# A minibinder against Proteinase IV

The target is Proteinase IV from Saccharibacter, possibly a single domain of it.

Target sequence: MKICFALIALLLPLLSYAQERSDLTVRPQALFTLTLPAQFSTGASWMVKTLPQTAVLVGMERQPGRDCHGAVGCPEQEVLYLKAVKRGTGKLMLVYGRPFEALPKEVTVKTITVR

Starting binder sequence: DEKVERTFEFLYELFRREFPGMREETAEILASMAVQLIRKGADFSVFEQVMRRNFGAEEREKLEEFLPELKPEWDRMRRELQ

Folding the sequences together gives this model.
């Protein structure tokens, strides 16, 4: 019995490790952002393939990179504005490509936990 | 659910018809995202931002003509999927 309790305590970290790790953890009703690298001069943009059940998308905004200083061709970023609406863990799936050309098969996955 | 599938097919076919240069996989992604936004009760302005981010200058004039026509359908579909 007492030995079994100690073994259970050692297993708790392993159970946590076995759970899918979150890219973002936020509180319910939090407004938060996800910043994605982009180069809009190429014609490519971010598309949302799947929204998680834990959050809603409330906006998207194109921004220059932090240290751009007005340079042409400077790296840019897309900022997604989200709101946490439901406790749990969900996945945001995104594709970066040009709408009128073949899309990359790569999918960017961001795991969002609301607790 | 049958309503969700009909809504997806309506949007997919609408995008393909209005933007004939759009690839099938892009129309599928945009229609799927539109359905997901509608089911979550998102305002049409969120989808407008997505569409404007996905279209270049060559398609922008057509997009701006299309979006006001889509809005009443968006509002109808949002009522139906609630």

All structures and outcomes here are computed, and none has been checked by experiment.

## Helix 2 and its neighboring loop

The first trial, L37F, is predicted to be tolerated. The binder's L37, on helix 2, rests against target L51, and the larger phenylalanine keeps that contact while reaching target L57. There seems to be room for a ring here but little reward, so the starting design remains the baseline.

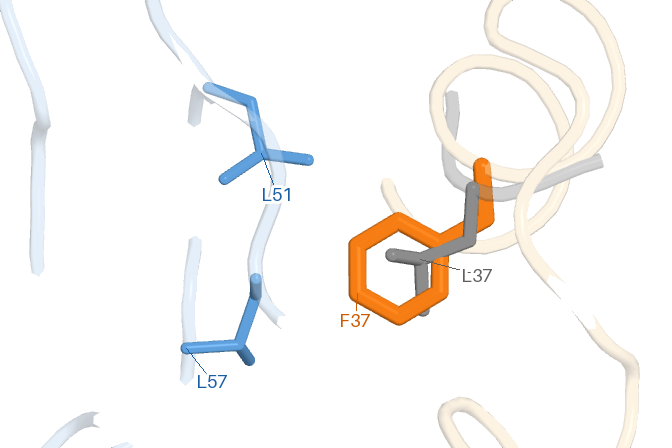
L37F beside target L51 and L57, with the old side chain in gray, the new one in orange and target residues in blue. Only one of the repeated predictions is pictured each time, with dashes for its possible hydrogen bonds; the discussion ignores those that don't recur across predictions.

T26F also leaves predicted binding about the same. The binder's threonine lies against target P99 and hydrogen-bonds to its backbone. Phenylalanine gives up the bond but touches both P99 and target M47, perhaps an even trade. Threonine stays.

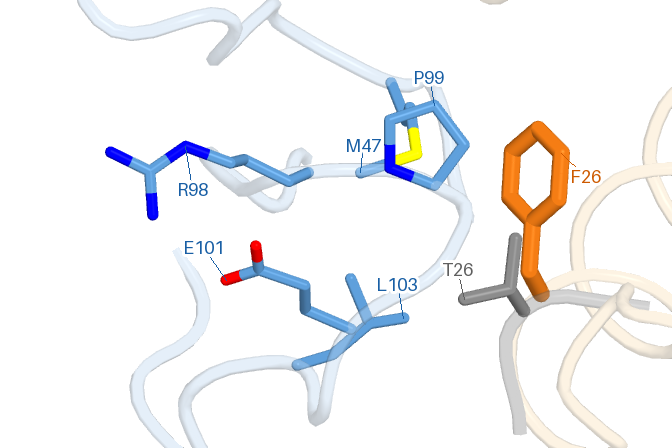
T26F among target M47, R98, P99, E101 and L103.

With I29M/Q36L, predicted binding is weaker, and the pair is dropped. In the baseline, binder I29 leans on target K49, while binder Q36 hydrogen-bonds to the backbone of target K49 and L51. The mutant cannot be placed reliably on the target, so we have no new contacts to read. Leucine cannot make those side-chain hydrogen bonds, a plausible cost, but either mutation could be responsible.

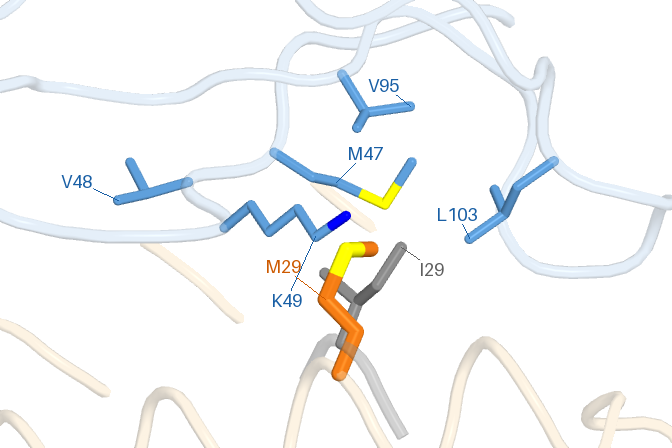
I29M near target M47, V48, K49, V95 and L103.

T26A is predicted to be advantageous and becomes the baseline. Alanine loses the threonine's hydrogen bond but still touches target P99. In the preceding binder loop, M22 now reaches P99 too, and R23 makes a backbone-to-backbone hydrogen bond with it. My reading is that a methyl group lets the two backbones settle together.

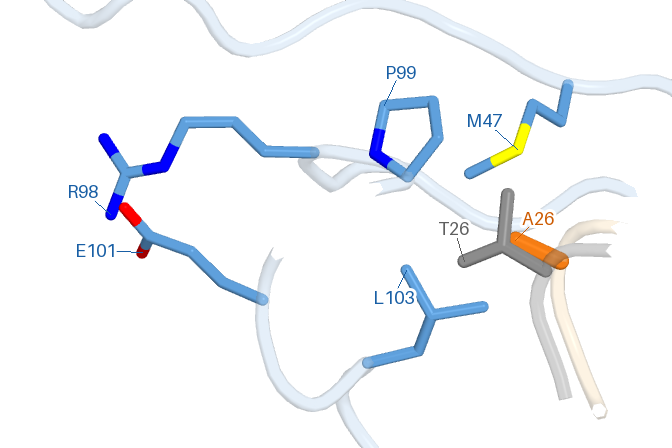
T26A with target M47, R98, P99, E101 and L103.

R23K makes no real difference to predicted binding and is not kept. The binder's arginine lies along target F100, E101 and A102, and lysine covers the first two. The hydrogen bond to target P99 survives, as one would expect of a main-chain interaction.

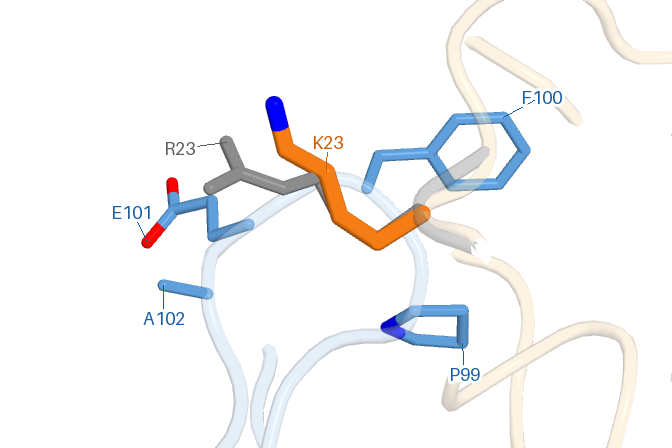
R23K alongside target P99, F100, E101 and A102.

K40Q makes predicted binding much stronger and joins T26A in the baseline. The binder's lysine rests on target V56; glutamine keeps that contact and adds a hydrogen bond to the backbone of target A55. Binder L37 also reaches target L57, although binder R53 and N54 lose their hydrogen bonds to target S45. A neutral amide probably suits this mix of hydrophobic side chains and exposed backbone better than a charge does.

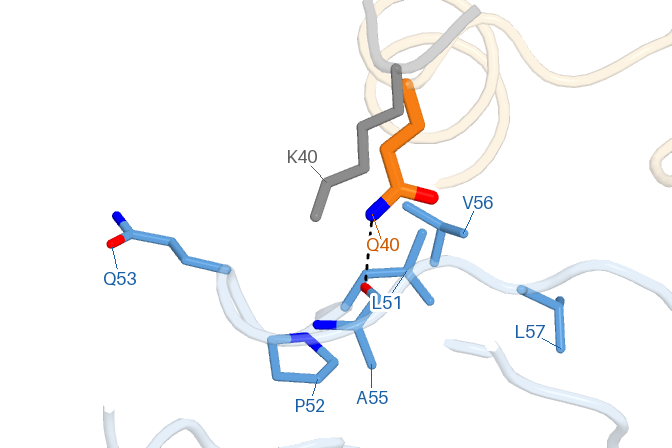
K40Q near target L51, P52, Q53, A55, V56 and L57.

## The binder against target F100

E59P is predicted to be tolerated, and the baseline stands. The binder's E59, on helix 4, touches target F100, and so does proline, suggesting that this contact has no need of the carboxylate. Binder R53 and N54 recover their bonds to target S45 without evident benefit.

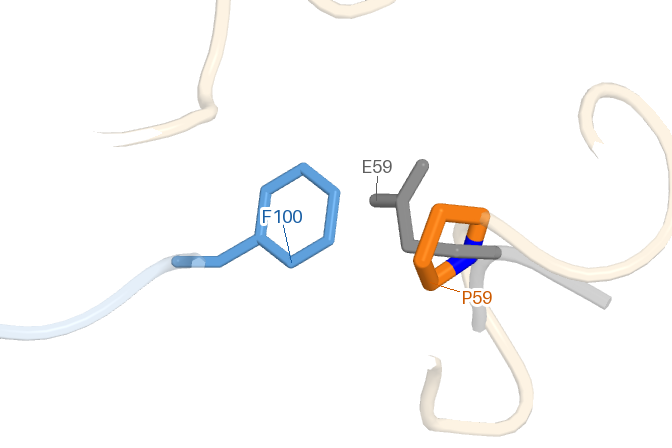
E59P next to target F100.

## Helix 2 along the target's strand and loop

Predicted binding is much weaker with I29D, which is discarded. In this baseline the binder's isoleucine sits on target M47 and V95. Aspartate leaves both for a salt bridge with target K49, and binder R23 and E25 lose touch with target A102 and L103, respectively. The ion pair apparently does not repay the lost hydrophobic packing here, and aspartate is also a poor helix former.

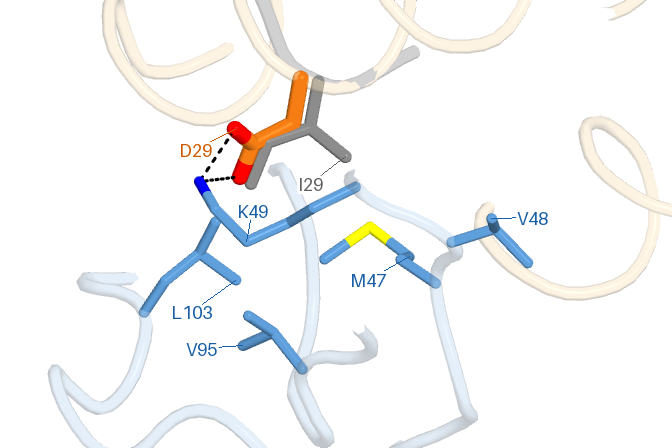
I29D among target M47, V48, K49, V95 and L103.

Q36Y is predicted to be severely damaging, so glutamine stays. The binder's Q36 hydrogen-bonds to the backbone of target K49 and L51 and fits against T50 and L51. Tyrosine only grazes these three, and neighboring binder L37 loses its hold on L51. An amide can both donate and accept hydrogen bonds along exposed backbone, a role the bulky ring seems unable to fill.

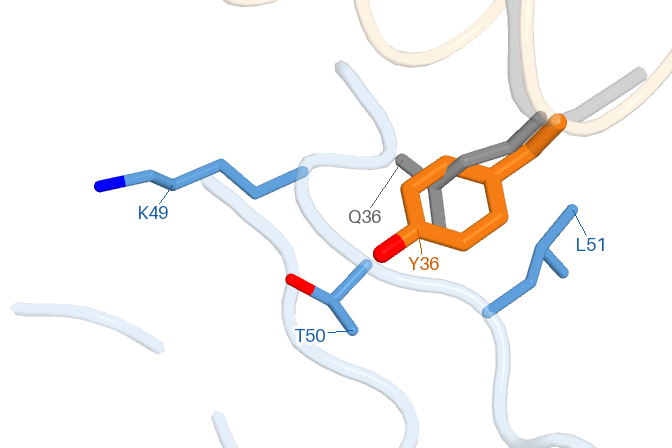
Q36Y facing target K49, T50 and L51.

I29K gives much weaker predicted binding and is set aside. The binder's lysine abandons target M47 and V95 to lie against target K49 and L103, and binder N54 loses a hydrogen bond to the backbone of target W46. Since opposite charges both fare badly in this baseline, the shared loss of hydrophobic packing is a likelier cause than the sign of the charge.

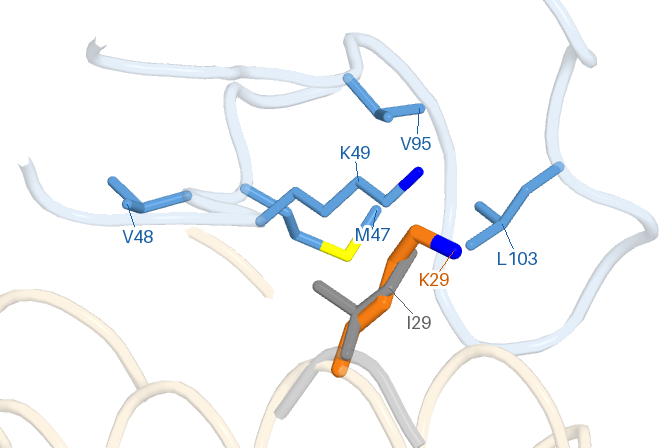
I29K with target M47, V48, K49, V95 and L103.

For A26Q, the prediction is severe damage, and alanine is retained. Glutamine finds a hydrogen bond to the backbone of target F100 but gives up the contact with target P99. Both gains that came with alanine, the binder's M22 contact and R23 backbone bond to P99, disappear. Size alone cannot be the reason, since phenylalanine matched threonine earlier; more likely the new polar contact draws this region out of its favored arrangement.

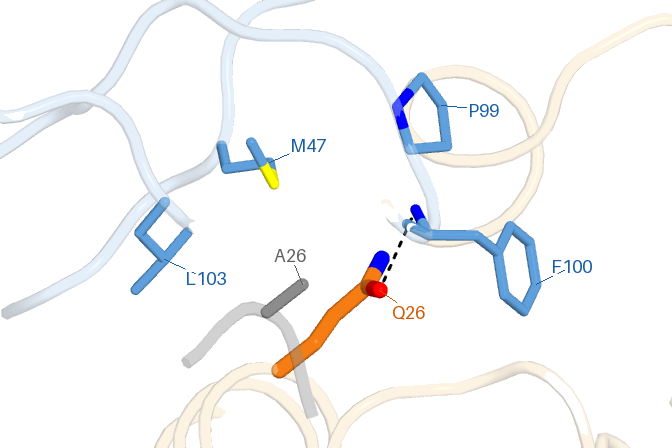
A26Q beside target M47, P99, F100 and L103.

E25D/A42Q weakens predicted binding and is not carried forward. At binder position 25, aspartate touches target L103 just as glutamate does. Binder A42, in a loop, has no consistent target contact, and glutamine there only brushes target V56, L57 and V58. These contacts do not explain the loss or assign it to either mutation.

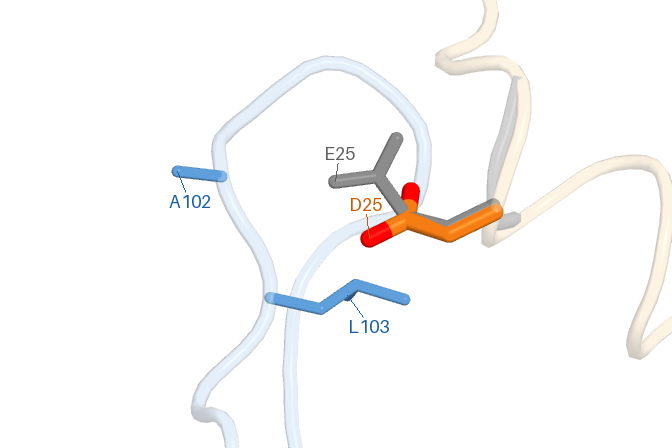
E25D near target A102 and L103.

## Helix 3 beside target M60 and R62

With Q49S/R53S, predicted binding is much stronger, and both mutations enter the baseline. Binder Q49 hydrogen-bonds to the backbone of target M60; serine keeps that bond and also nestles against M60. Binder R53 bonds to the same backbone and forms a salt bridge with target E78, but sits close to the like charge of target R62. Serine at 53 instead touches M60, hydrogen-bonds to E78 and bonds to R62 through backbone. Relief of repulsion and a closer fit of helix 3 are plausible explanations, though the two mutations cannot be credited separately. Elsewhere, binder I29 exchanges target V95 for K49.

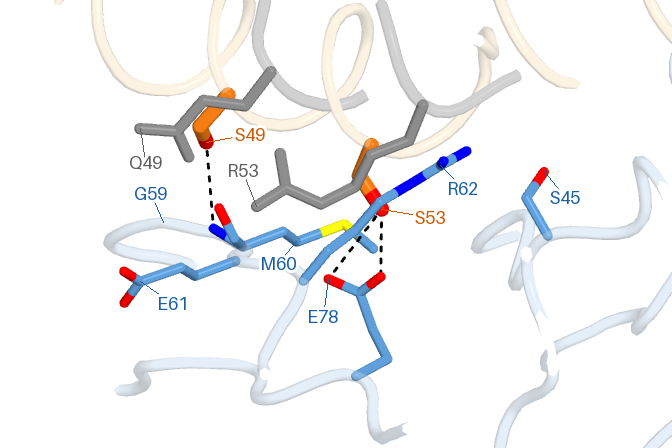
Q49S and R53S with target S45, G59, M60, E61, R62 and E78.

## Around the target's loop from P99 to L103

E59Q leaves predicted binding essentially unchanged and is not adopted. Glutamine at this binder position touches target F100 as glutamate does, so the charge appears to contribute little.

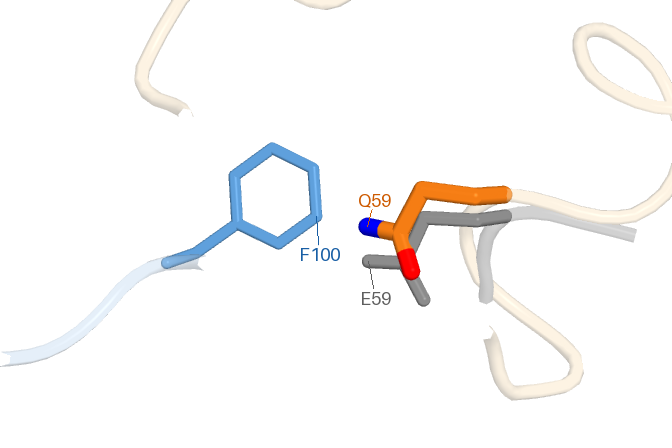
E59Q beside target F100.

E59P, now on the baseline with both serines, is again predicted to be tolerated. Proline preserves the binder's contact with target F100, which seems indifferent to the side chains tried here. Glutamate remains.

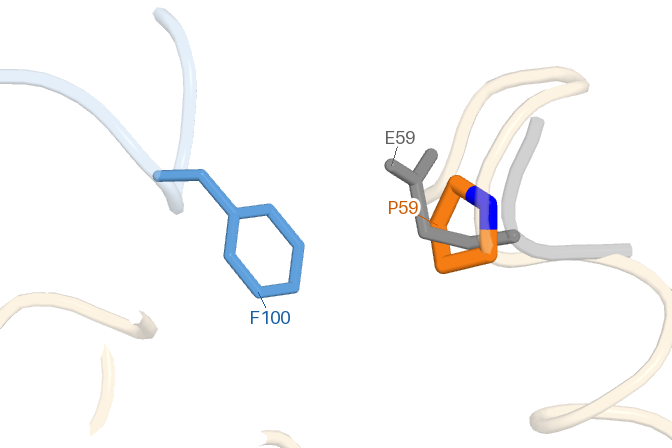
E59P against target F100.

With E25I, predicted binding holds steady, as does the baseline. The binder's isoleucine takes over the glutamate's contact with target L103, and binder A26 gains one with target M47. Pairing two hydrophobic side chains brings no clear gain, perhaps because this contact is peripheral.

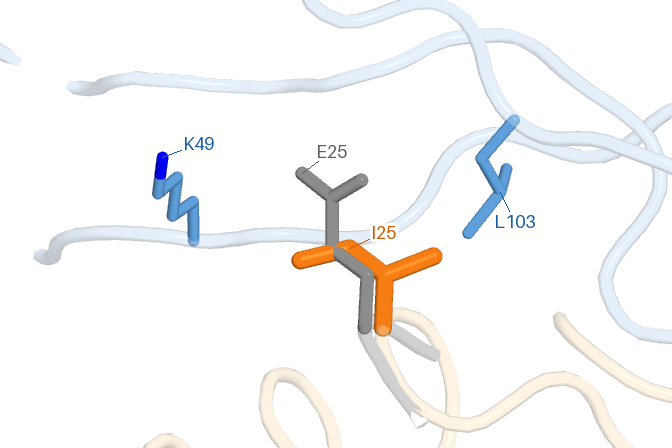
E25I near target K49 and L103.

I29R is predicted to be tolerated, though it is not kept. The binder's isoleucine now touches target M47 and K49, whereas arginine touches M47 and L103. Binder A26 and the R23 backbone bond both shift from target P99 to F100. Arginine's long chain may supply some of the packing that lysine lost, but the baseline has changed too, so the comparison is loose.

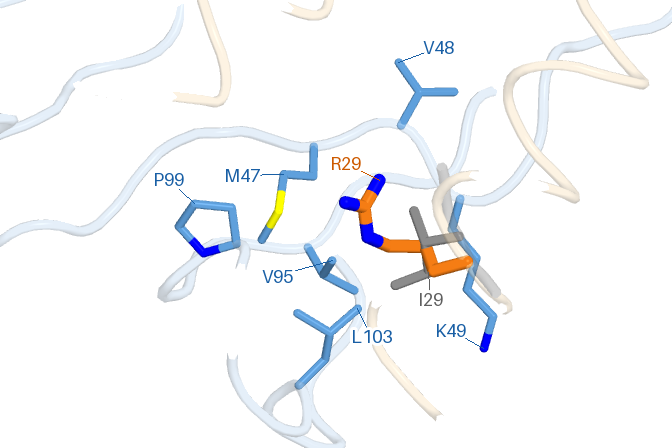
I29R among target M47, V48, K49, V95, P99 and L103.

F19V has little effect on predicted binding and is left out. Valine in this binder loop still reaches target F100, although binder M22 no longer does, and binder Q40 regains a bond to target A55 that the current baseline lacks. An aromatic partner for F100 seems unnecessary at this position.

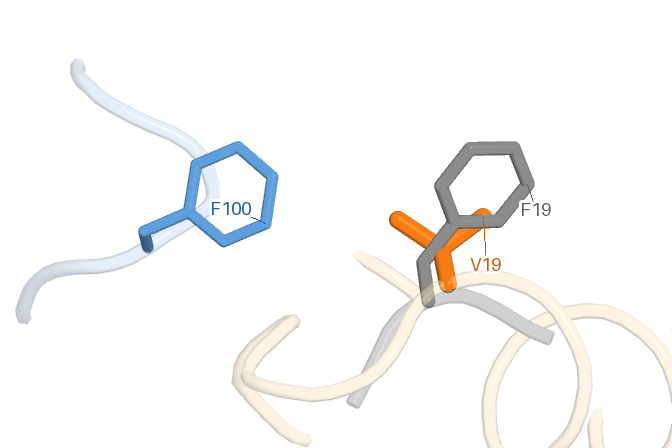
F19V next to target F100.

For I29E, predicted binding is about the same, and isoleucine stays. The binder's glutamate trades packing on target M47 and K49 for a salt bridge with K49, while binder Q36 and Q40 gain contacts with target L51. Aspartate made the same ion pair and fared far worse. Glutamate's longer reach and better helix propensity may matter, or the remodeled helix 3 may make this position more forgiving; the contacts do not settle it.

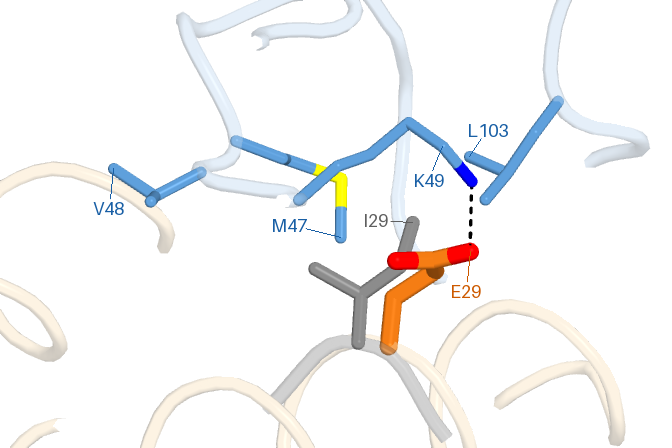
I29E with target M47, V48, K49 and L103.

## The whole interface

The best design carries T26A/K40Q/Q49S/R53S. Its interface is modeled with confidence, and its predicted binding is much stronger than that of the starting design.

Final binder sequence: DEKVERTFEFLYELFRREFPGMREEAAEILASMAVQLIRQGADFSVFESVMRSNFGAEEREKLEEFLPELKPEWDRMRRELQ

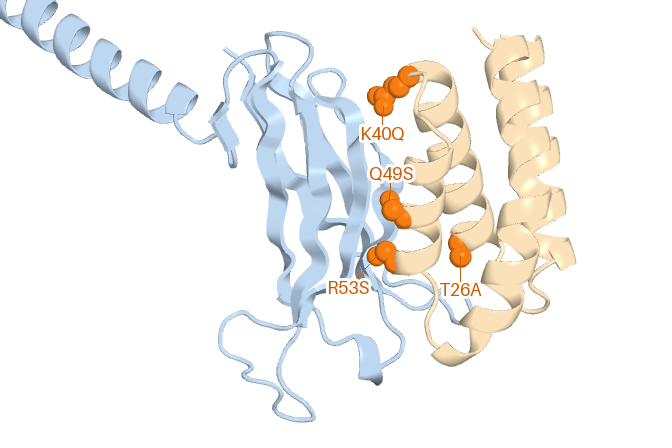
The final complex, with the target in pale blue, the binder in pale orange and side chains that differ from the start as orange spheres.

The predictions favor a binder that fits closely against this target's exposed backbone. On helix 2, that means alanine at 26, where R23 can pair with the backbone of target P99, and glutamine at 36 to bond with the backbone of target K49 and L51. Glutamine is also preferred to lysine at 40, beside target V56. On helix 3, the favored choice is the small polar pair S49 and S53, facing target M60, R62 and E78, with binder N54 bonding to target S45 and W46.

Hydrophobic packing fills the space between: binder I29 and L30 on target M47, binder M33 and L37 on target L51, binder V46 on target L57 and V58, and binder V50 on target M60. Of these, only 29 and 37 were varied, and isoleucine is the dependable choice at 29. Binder positions 19, 23, 25, 37 and 59 accept the single substitutions tried, without predicted gain.

The predictions argue against glutamine at binder position 26, tyrosine at 36, and aspartate or lysine at 29, although arginine and glutamate are tolerated there alongside the two serines. They also suggest caution with a positive charge next to target R62, and with any new hydrogen bond or salt bridge that comes at the cost of existing packing or backbone pairing.